The binder covers a patch of nonpolar and aromatic side chains, set on strands and neighboring loops, on a DUF4384 domain-containing protein from Paraburkholderia. All structures and binding effects described here come from computation rather than measurement.

Target sequence: MTLADPSINVRTTLRSTTARIKKDFLQFQVTSSRAGRVYAFMVDPEGNYLMLLPNGRDKANTIAAGQTLTLPRSSWPMLADAPAGPIHFLVIVSPEPRDFSNAGLHPGDVFADFPTSAQQAAAAKRTTSASPFAGEARCAKGGASCSNAFGAATFKIDVVGGNGQAPRS

Starting minibinder, 65 residues: SDNLFNPDSPRYRRFRRRFRDYLAANFGDPAERAELLSRLERAVRERDGGAFLAVIATARLRRPQ

At the start, the binder's opening loop lies against target Glu46 and Gly47, and its helix 1 gathers around target Phe133. Helix 3 crosses target Val43, His88 and Leu90 and reaches toward target Leu3 and Phe150. Each variant is built on the best design so far and compared with it. Residues belong to the binder unless marked as the target's.

What happens with threonine in place of Arg11, aspartate in place of Tyr22, methionine in place of Arg47 and valine in place of Arg60?

Result: Predicted affinity decreases, and the starting design stays. Tyr22 originally rests on target Ser131 and Phe133, and Arg60 on target Ala134 and Phe150. A charged aspartate may suit that aromatic surface poorly, but the variant cannot be placed reliably, so the cause is uncertain.

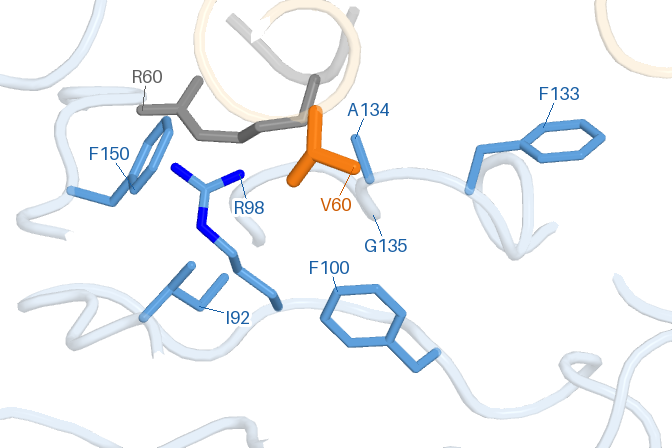
Valine (orange) in place of Arg60 (gray), overlaid on the earlier pose near target Phe133, Ala134 and Phe150 (blue). Each close-up shows one of several predicted models, with close polar atoms joined by dashes; the description keeps to bonds found in a majority of the models.

How does the binder fare with glycine in place of Asn3 and arginine in place of Leu61?

Result: This variant is superior by the score, and both swaps carry forward. Gly3 only grazes the target, but Leu4 and Phe5 gain backbone hydrogen bonds to target Gly47 and Glu46, respectively. Glycine's flexibility may let the loops pair. Arg61 gives up leucine's packing on target Leu3 and Phe150, so the loop seems the likelier source of the gain.

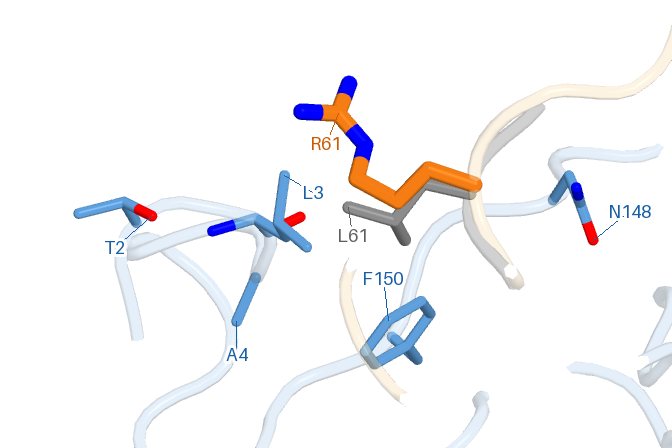
Arginine in place of Leu61, with target Leu3, Asn148 and Phe150.

What follows from valine in place of Arg11, tryptophan in place of Tyr22, asparagine in place of Arg47 and isoleucine in place of Arg61?

Result: The calculation strongly disfavors them. Val11 loses arginine's hydrogen bonds to the backbone of target Phe114 and Pro115, and Trp22 keeps target Phe133 but not Ser131. Although Ile61 reaches target Asn148 and Phe150, the binder shifts and both new loop hydrogen bonds disappear.

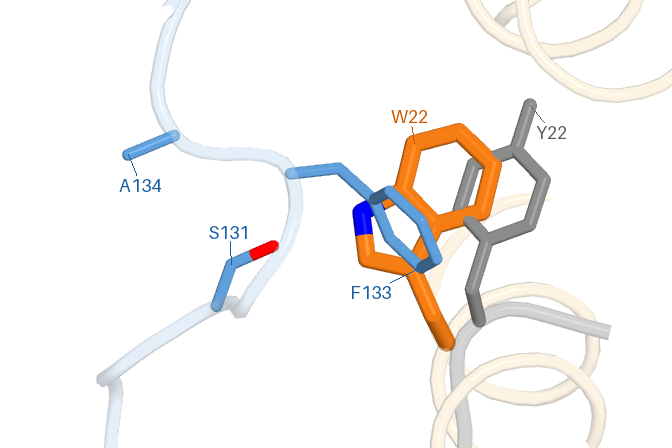
Tryptophan in place of Tyr22, with target Ser131, Phe133 and Ala134.

What is the effect of asparagine in place of Leu4 and lysine in place of Gly49?

Result: Predicted affinity decreases sharply, and no dependable pose emerges. Leu4 normally lies against target Gly47, while Gly49 sits near target Val43 and His88. Losing a nonpolar side chain at one site or adding a long, charged one at the other could be responsible.

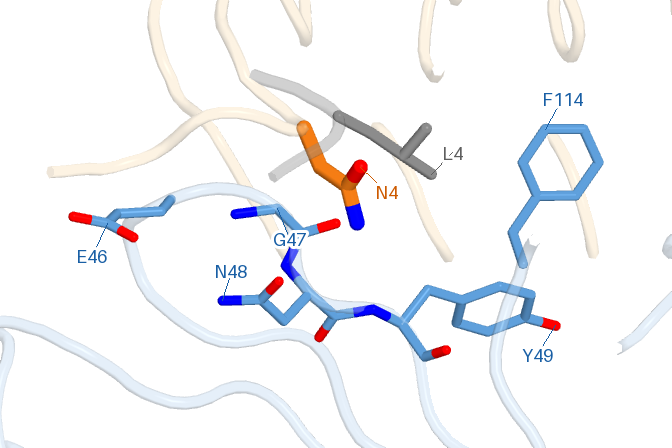
Asparagine in place of Leu4, overlaid on the earlier pose near target Glu46, Gly47 and Tyr49.

What about tryptophan in place of Leu4 and methionine in place of Thr58?

Result: The pair is predicted to be very harmful. Both swaps add bulk at existing contacts, Leu4's with target Gly47 and Thr58's with target Leu3. Crowding is plausible, though the modelled complex is too uncertain to show it.

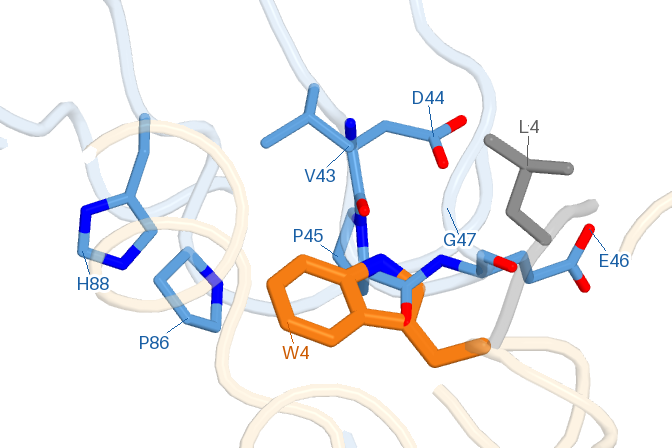
Tryptophan in place of Leu4, overlaid on the earlier pose near target Val43, Gly47 and His88.

How does a variant with histidine in place of Ser1 and isoleucine in place of Phe19 compare?

Result: Predicted affinity is about the same, and the swaps are not kept. His1 rests on target Glu46, which serine only brushes. Ile19 preserves the contact with target Phe133 and adds Pro132, suggesting that a ring is dispensable here. Extra contacts need not make a better design.

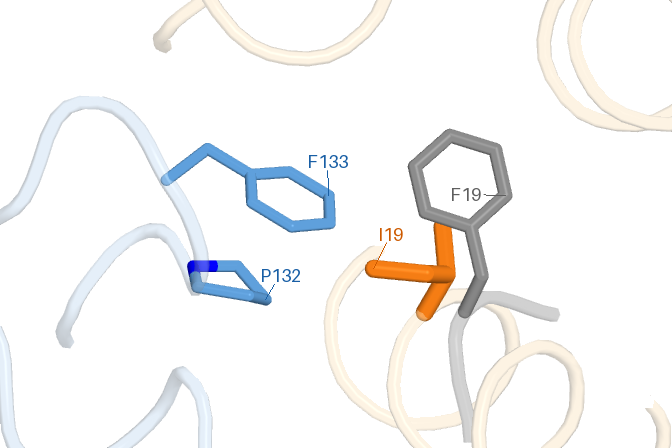
Isoleucine in place of Phe19, with target Pro132 and Phe133.

What comes of glutamate in place of Arg14, leucine in place of both Phe19 and Phe52, and asparagine in place of Arg63?

Result: The variant is inferior by the score. Glu14 forms a salt bridge with target Arg126, but the binder's Arg17 and Arg18 now sit near that same positive charge, which may offset the benefit. Leu19 still meets target Phe133, whereas Leu52 loses target Tyr49 and Phe5 loses its backbone hydrogen bond. Position 63 has no stable contact either way.

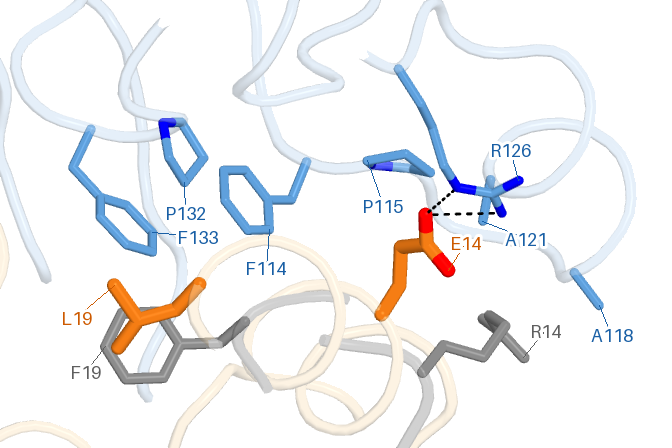
Glutamate in place of Arg14 and leucine in place of Phe19, with target Ala121, Arg126 and Phe133.

What happens with phenylalanine in place of Tyr22, leucine in place of Phe52, alanine in place of Arg60 and tryptophan in place of Arg61?

Result: Predicted affinity increases greatly, and all four swaps carry forward. Two arginines without lasting contacts give way to nonpolar residues: Ala60 meets target Phe150, and Trp61 spreads over target Leu3 through Pro6. The binder shifts, and Phe22 leaves target Phe133 for the stretch from Ser129 to Pro132. Leu52 keeps only target Val43. Burying more surface at the end of helix 3 may explain the gain, but no swap is tested alone.

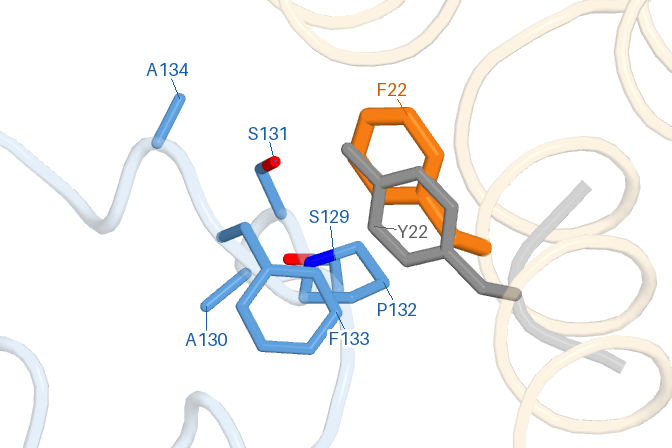
Phenylalanine in place of Tyr22, with the target loop from Ser129 to Ala134.

How does the binder fare with tyrosine in place of Arg11 and proline in place of Gly49?

Result: The calculation favors this variant, which becomes the best design so far. Tyr11 gives up arginine's salt bridge with target Asp113, but hydrogen-bonds to the backbone of target Tyr49 and lies along target Phe114 to Thr116. Pro49 settles against target His88, which glycine hardly reaches, and may also stiffen the start of helix 3. Either swap could supply the benefit.

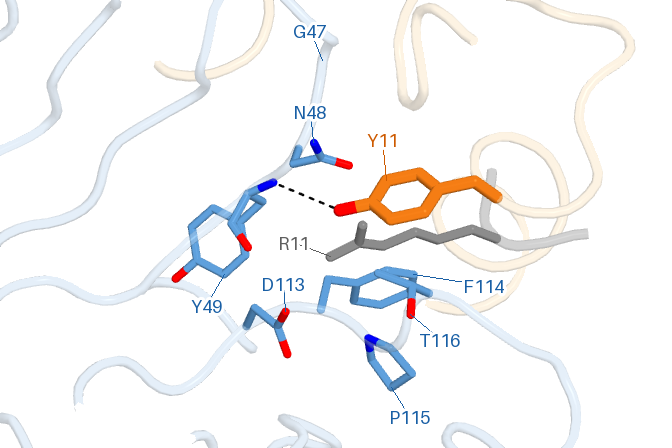
Tyrosine in place of Arg11, with target Tyr49 and Asp113 to Thr116.

What is the effect of tyrosine in place of Leu4 and alanine in place of Arg63?

Result: The variant is far inferior by the score, and its placement is unresolved. Leu4 by now fits against target Val43 as well as Gly47, where a ring may be too large. Alanine also cannot supply the side-chain hydrogen bond that Arg63 makes to the backbone of target Ser129.

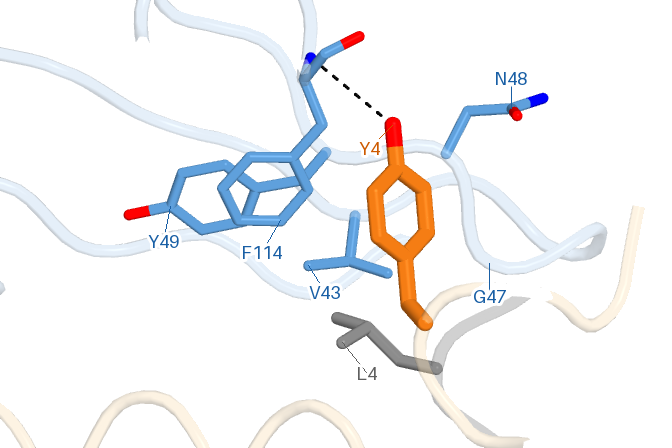
Tyrosine in place of Leu4, with target Val43, Gly47 and Tyr49.

What follows from glycine in place of Pro49 and arginine in place of Trp61?

Result: Restoring these earlier residues is predicted to be very harmful. Gly49 only skims target His88. Arg61 retains target Ala4 and Phe150 and gains a backbone hydrogen bond to target Asn148, but loses target Thr2, Asp5 and Pro6. This suggests that the packing of one or both rings matters.

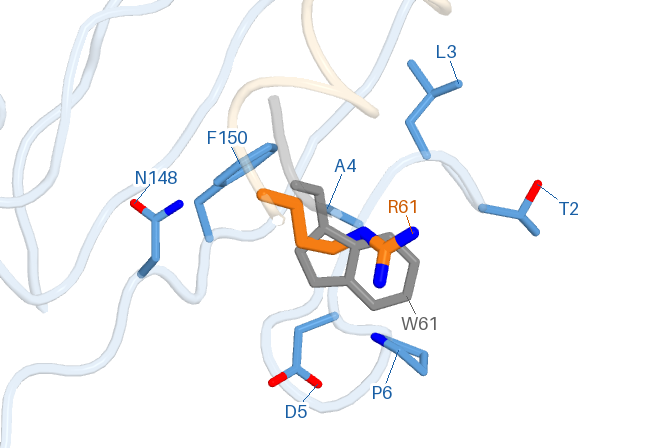
Arginine in place of Trp61, with target Thr2 to Pro6, Asn148 and Phe150.

What about alanine in place of Gly3, tyrosine in place of Phe5, isoleucine in place of Arg14 and alanine in place of Leu53?

Result: Predicted affinity decreases steeply, with no trustworthy pose to inspect. The first two swaps alter the loop paired with target Glu46 and Gly47. Isoleucine cannot reproduce Arg14's hydrogen bonds to the backbone of target Pro115 and Thr116, and alanine probably leaves a gap where Leu53 covers target Val43 and His88 to Leu90.

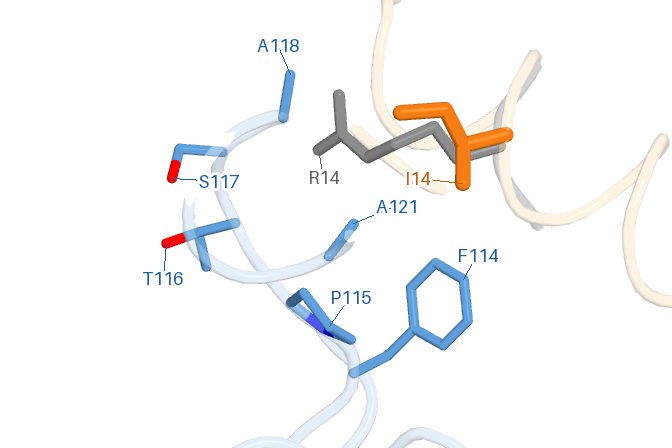
Isoleucine in place of Arg14, overlaid on the earlier pose near target Phe114 to Ala118.

What comes of asparagine in place of Gly3, glycine in place of Pro49, valine in place of Thr58 and leucine in place of Trp61?

Result: The combination is heavily disfavored by the calculation. Asn3 loses the backbone hydrogen bond to target Glu46, and Gly49 loosens the contact with target His88. Valine resembles threonine in size but lacks its hydroxyl, and the hydrogen bonds to target Thr2 and Leu3 vanish. Leu61 keeps only target Ala4 and Phe150. Any of these losses may contribute.

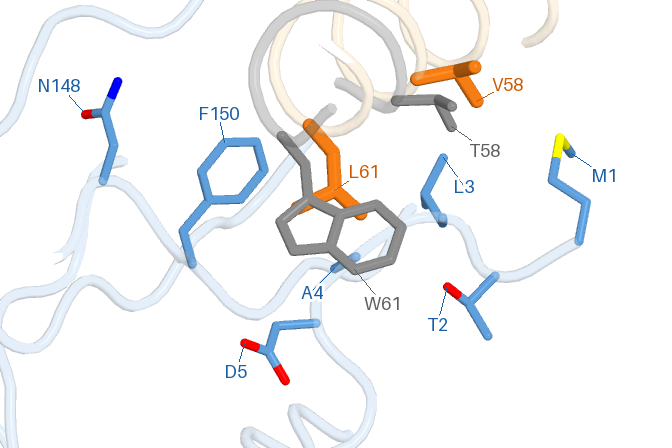
Leucine in place of Trp61 and valine in place of Thr58, with target Met1 to Asp5 and Phe150.

How does a variant with methionine in place of Leu4 and asparagine in place of Ala25 compare?

Result: By the score it is far inferior, and its position on the target is uncertain. Methionine is nonpolar but may not match branched leucine's fit against target Val43 and Gly47. Alternatively, asparagine may crowd target Thr128 and Ser129, where the small Ala25 sits.

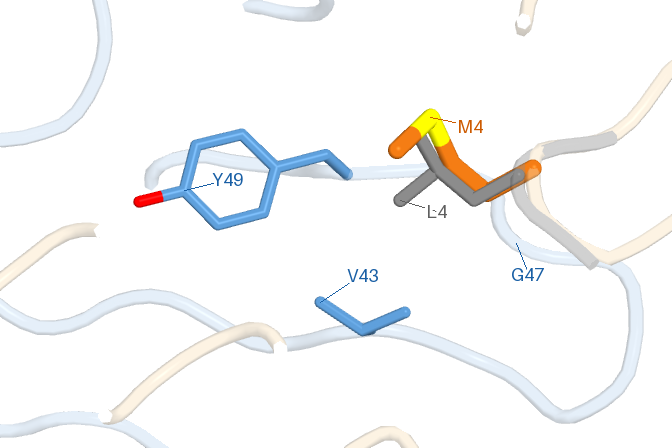
Methionine in place of Leu4, with target Val43, Gly47 and Tyr49.

What happens with tyrosine in place of Gly3, leucine in place of Asp21, valine in place of Leu53 and phenylalanine in place of Ile56?

Result: A large decrease in predicted affinity follows, and no reliable complex is found. Beforehand, Gly3 bonds to target Glu46, Asp21 touches target Thr128, Leu53 covers the target's strands and Ile56 meets target Phe133. Valine may be too short and the new rings too bulky, but their effects cannot be separated.

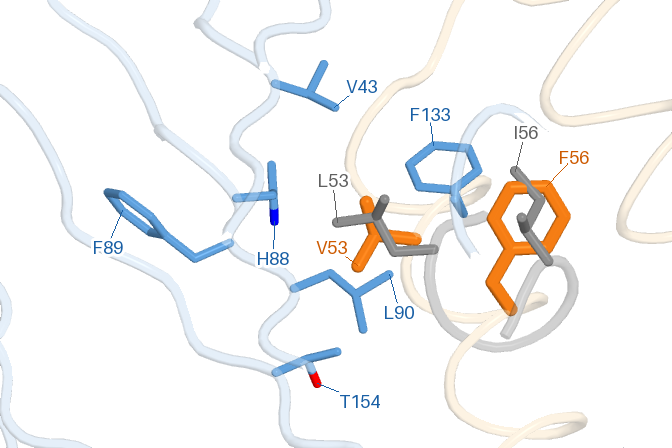
Valine in place of Leu53 and phenylalanine in place of Ile56, with target Val43, His88, Leu90 and Phe133.

What is the effect of histidine in place of Phe15, alanine in place of Pro49, aspartate in place of Ala54 and lysine in place of Ala57?

Result: The calculation strongly disfavors this variant and yields no convincing pose. Phe15 normally lies against target Phe114 and Phe133, Pro49 against target His88, and Ala57 against target Leu3 and Leu90, with Ala54 nearby. Polar or charged groups probably pay a price for shedding water on this largely nonpolar surface.

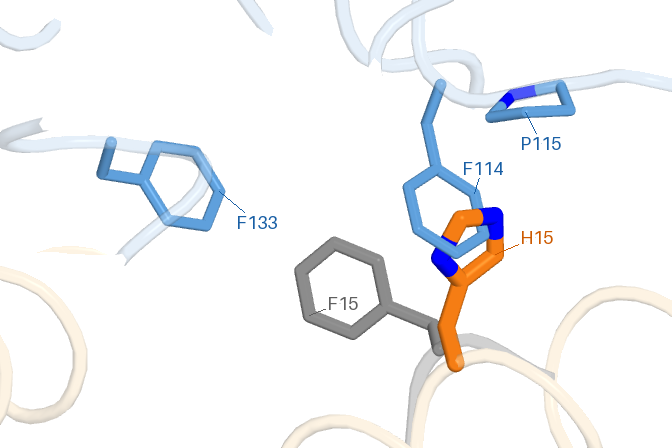
Histidine in place of Phe15, overlaid on the earlier pose near target Phe114, Pro115 and Phe133.

The best design overall carries Gly3, Tyr11, Phe22, Pro49, Leu52, Ala60 and Trp61. It is far superior to the start by the score, and its interface is predicted with confidence.

Final sequence: SDGLFNPDSPYYRRFRRRFRDFLAANFGDPAERAELLSRLERAVRERDPGALLAVIATAAWRRPQ

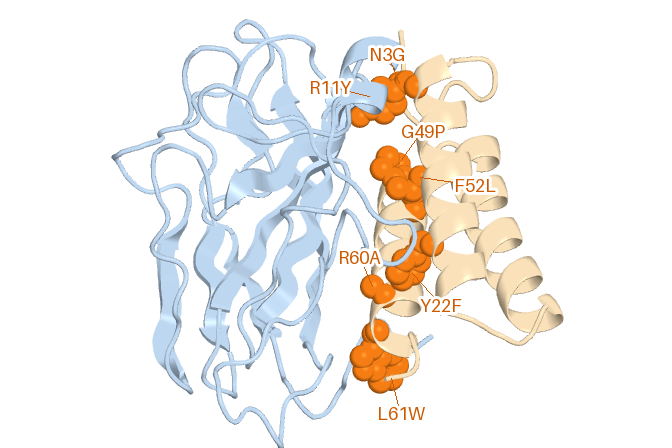
The final complex, with the target pale blue, the binder pale orange and side chains that differ from the start as orange spheres.

Because the swaps come in groups, preferences at single positions are inferences. In the opening loop, the predictions favor flexible Gly3 and branched Leu4, pairing backbone to backbone with target Glu46 and Gly47. On helix 1, they favor aromatic Tyr11 and Phe15 around target Phe114, Arg14 donating hydrogen bonds to the target backbone, and Phe22 and small Ala25 along target Thr128 to Ser131.

On helix 3, they favor compact nonpolar residues over the target's strands, namely Pro49, Leu53 and Ala57. Beyond these, Thr58 supplies hydrogen bonds, small Ala60 meets target Phe150, and the broad ring of Trp61 covers the target's N-terminal segment. The predictions argue against replacing Leu4, shrinking Leu53, giving up Pro49 together with Trp61, and introducing charges against the nonpolar patch.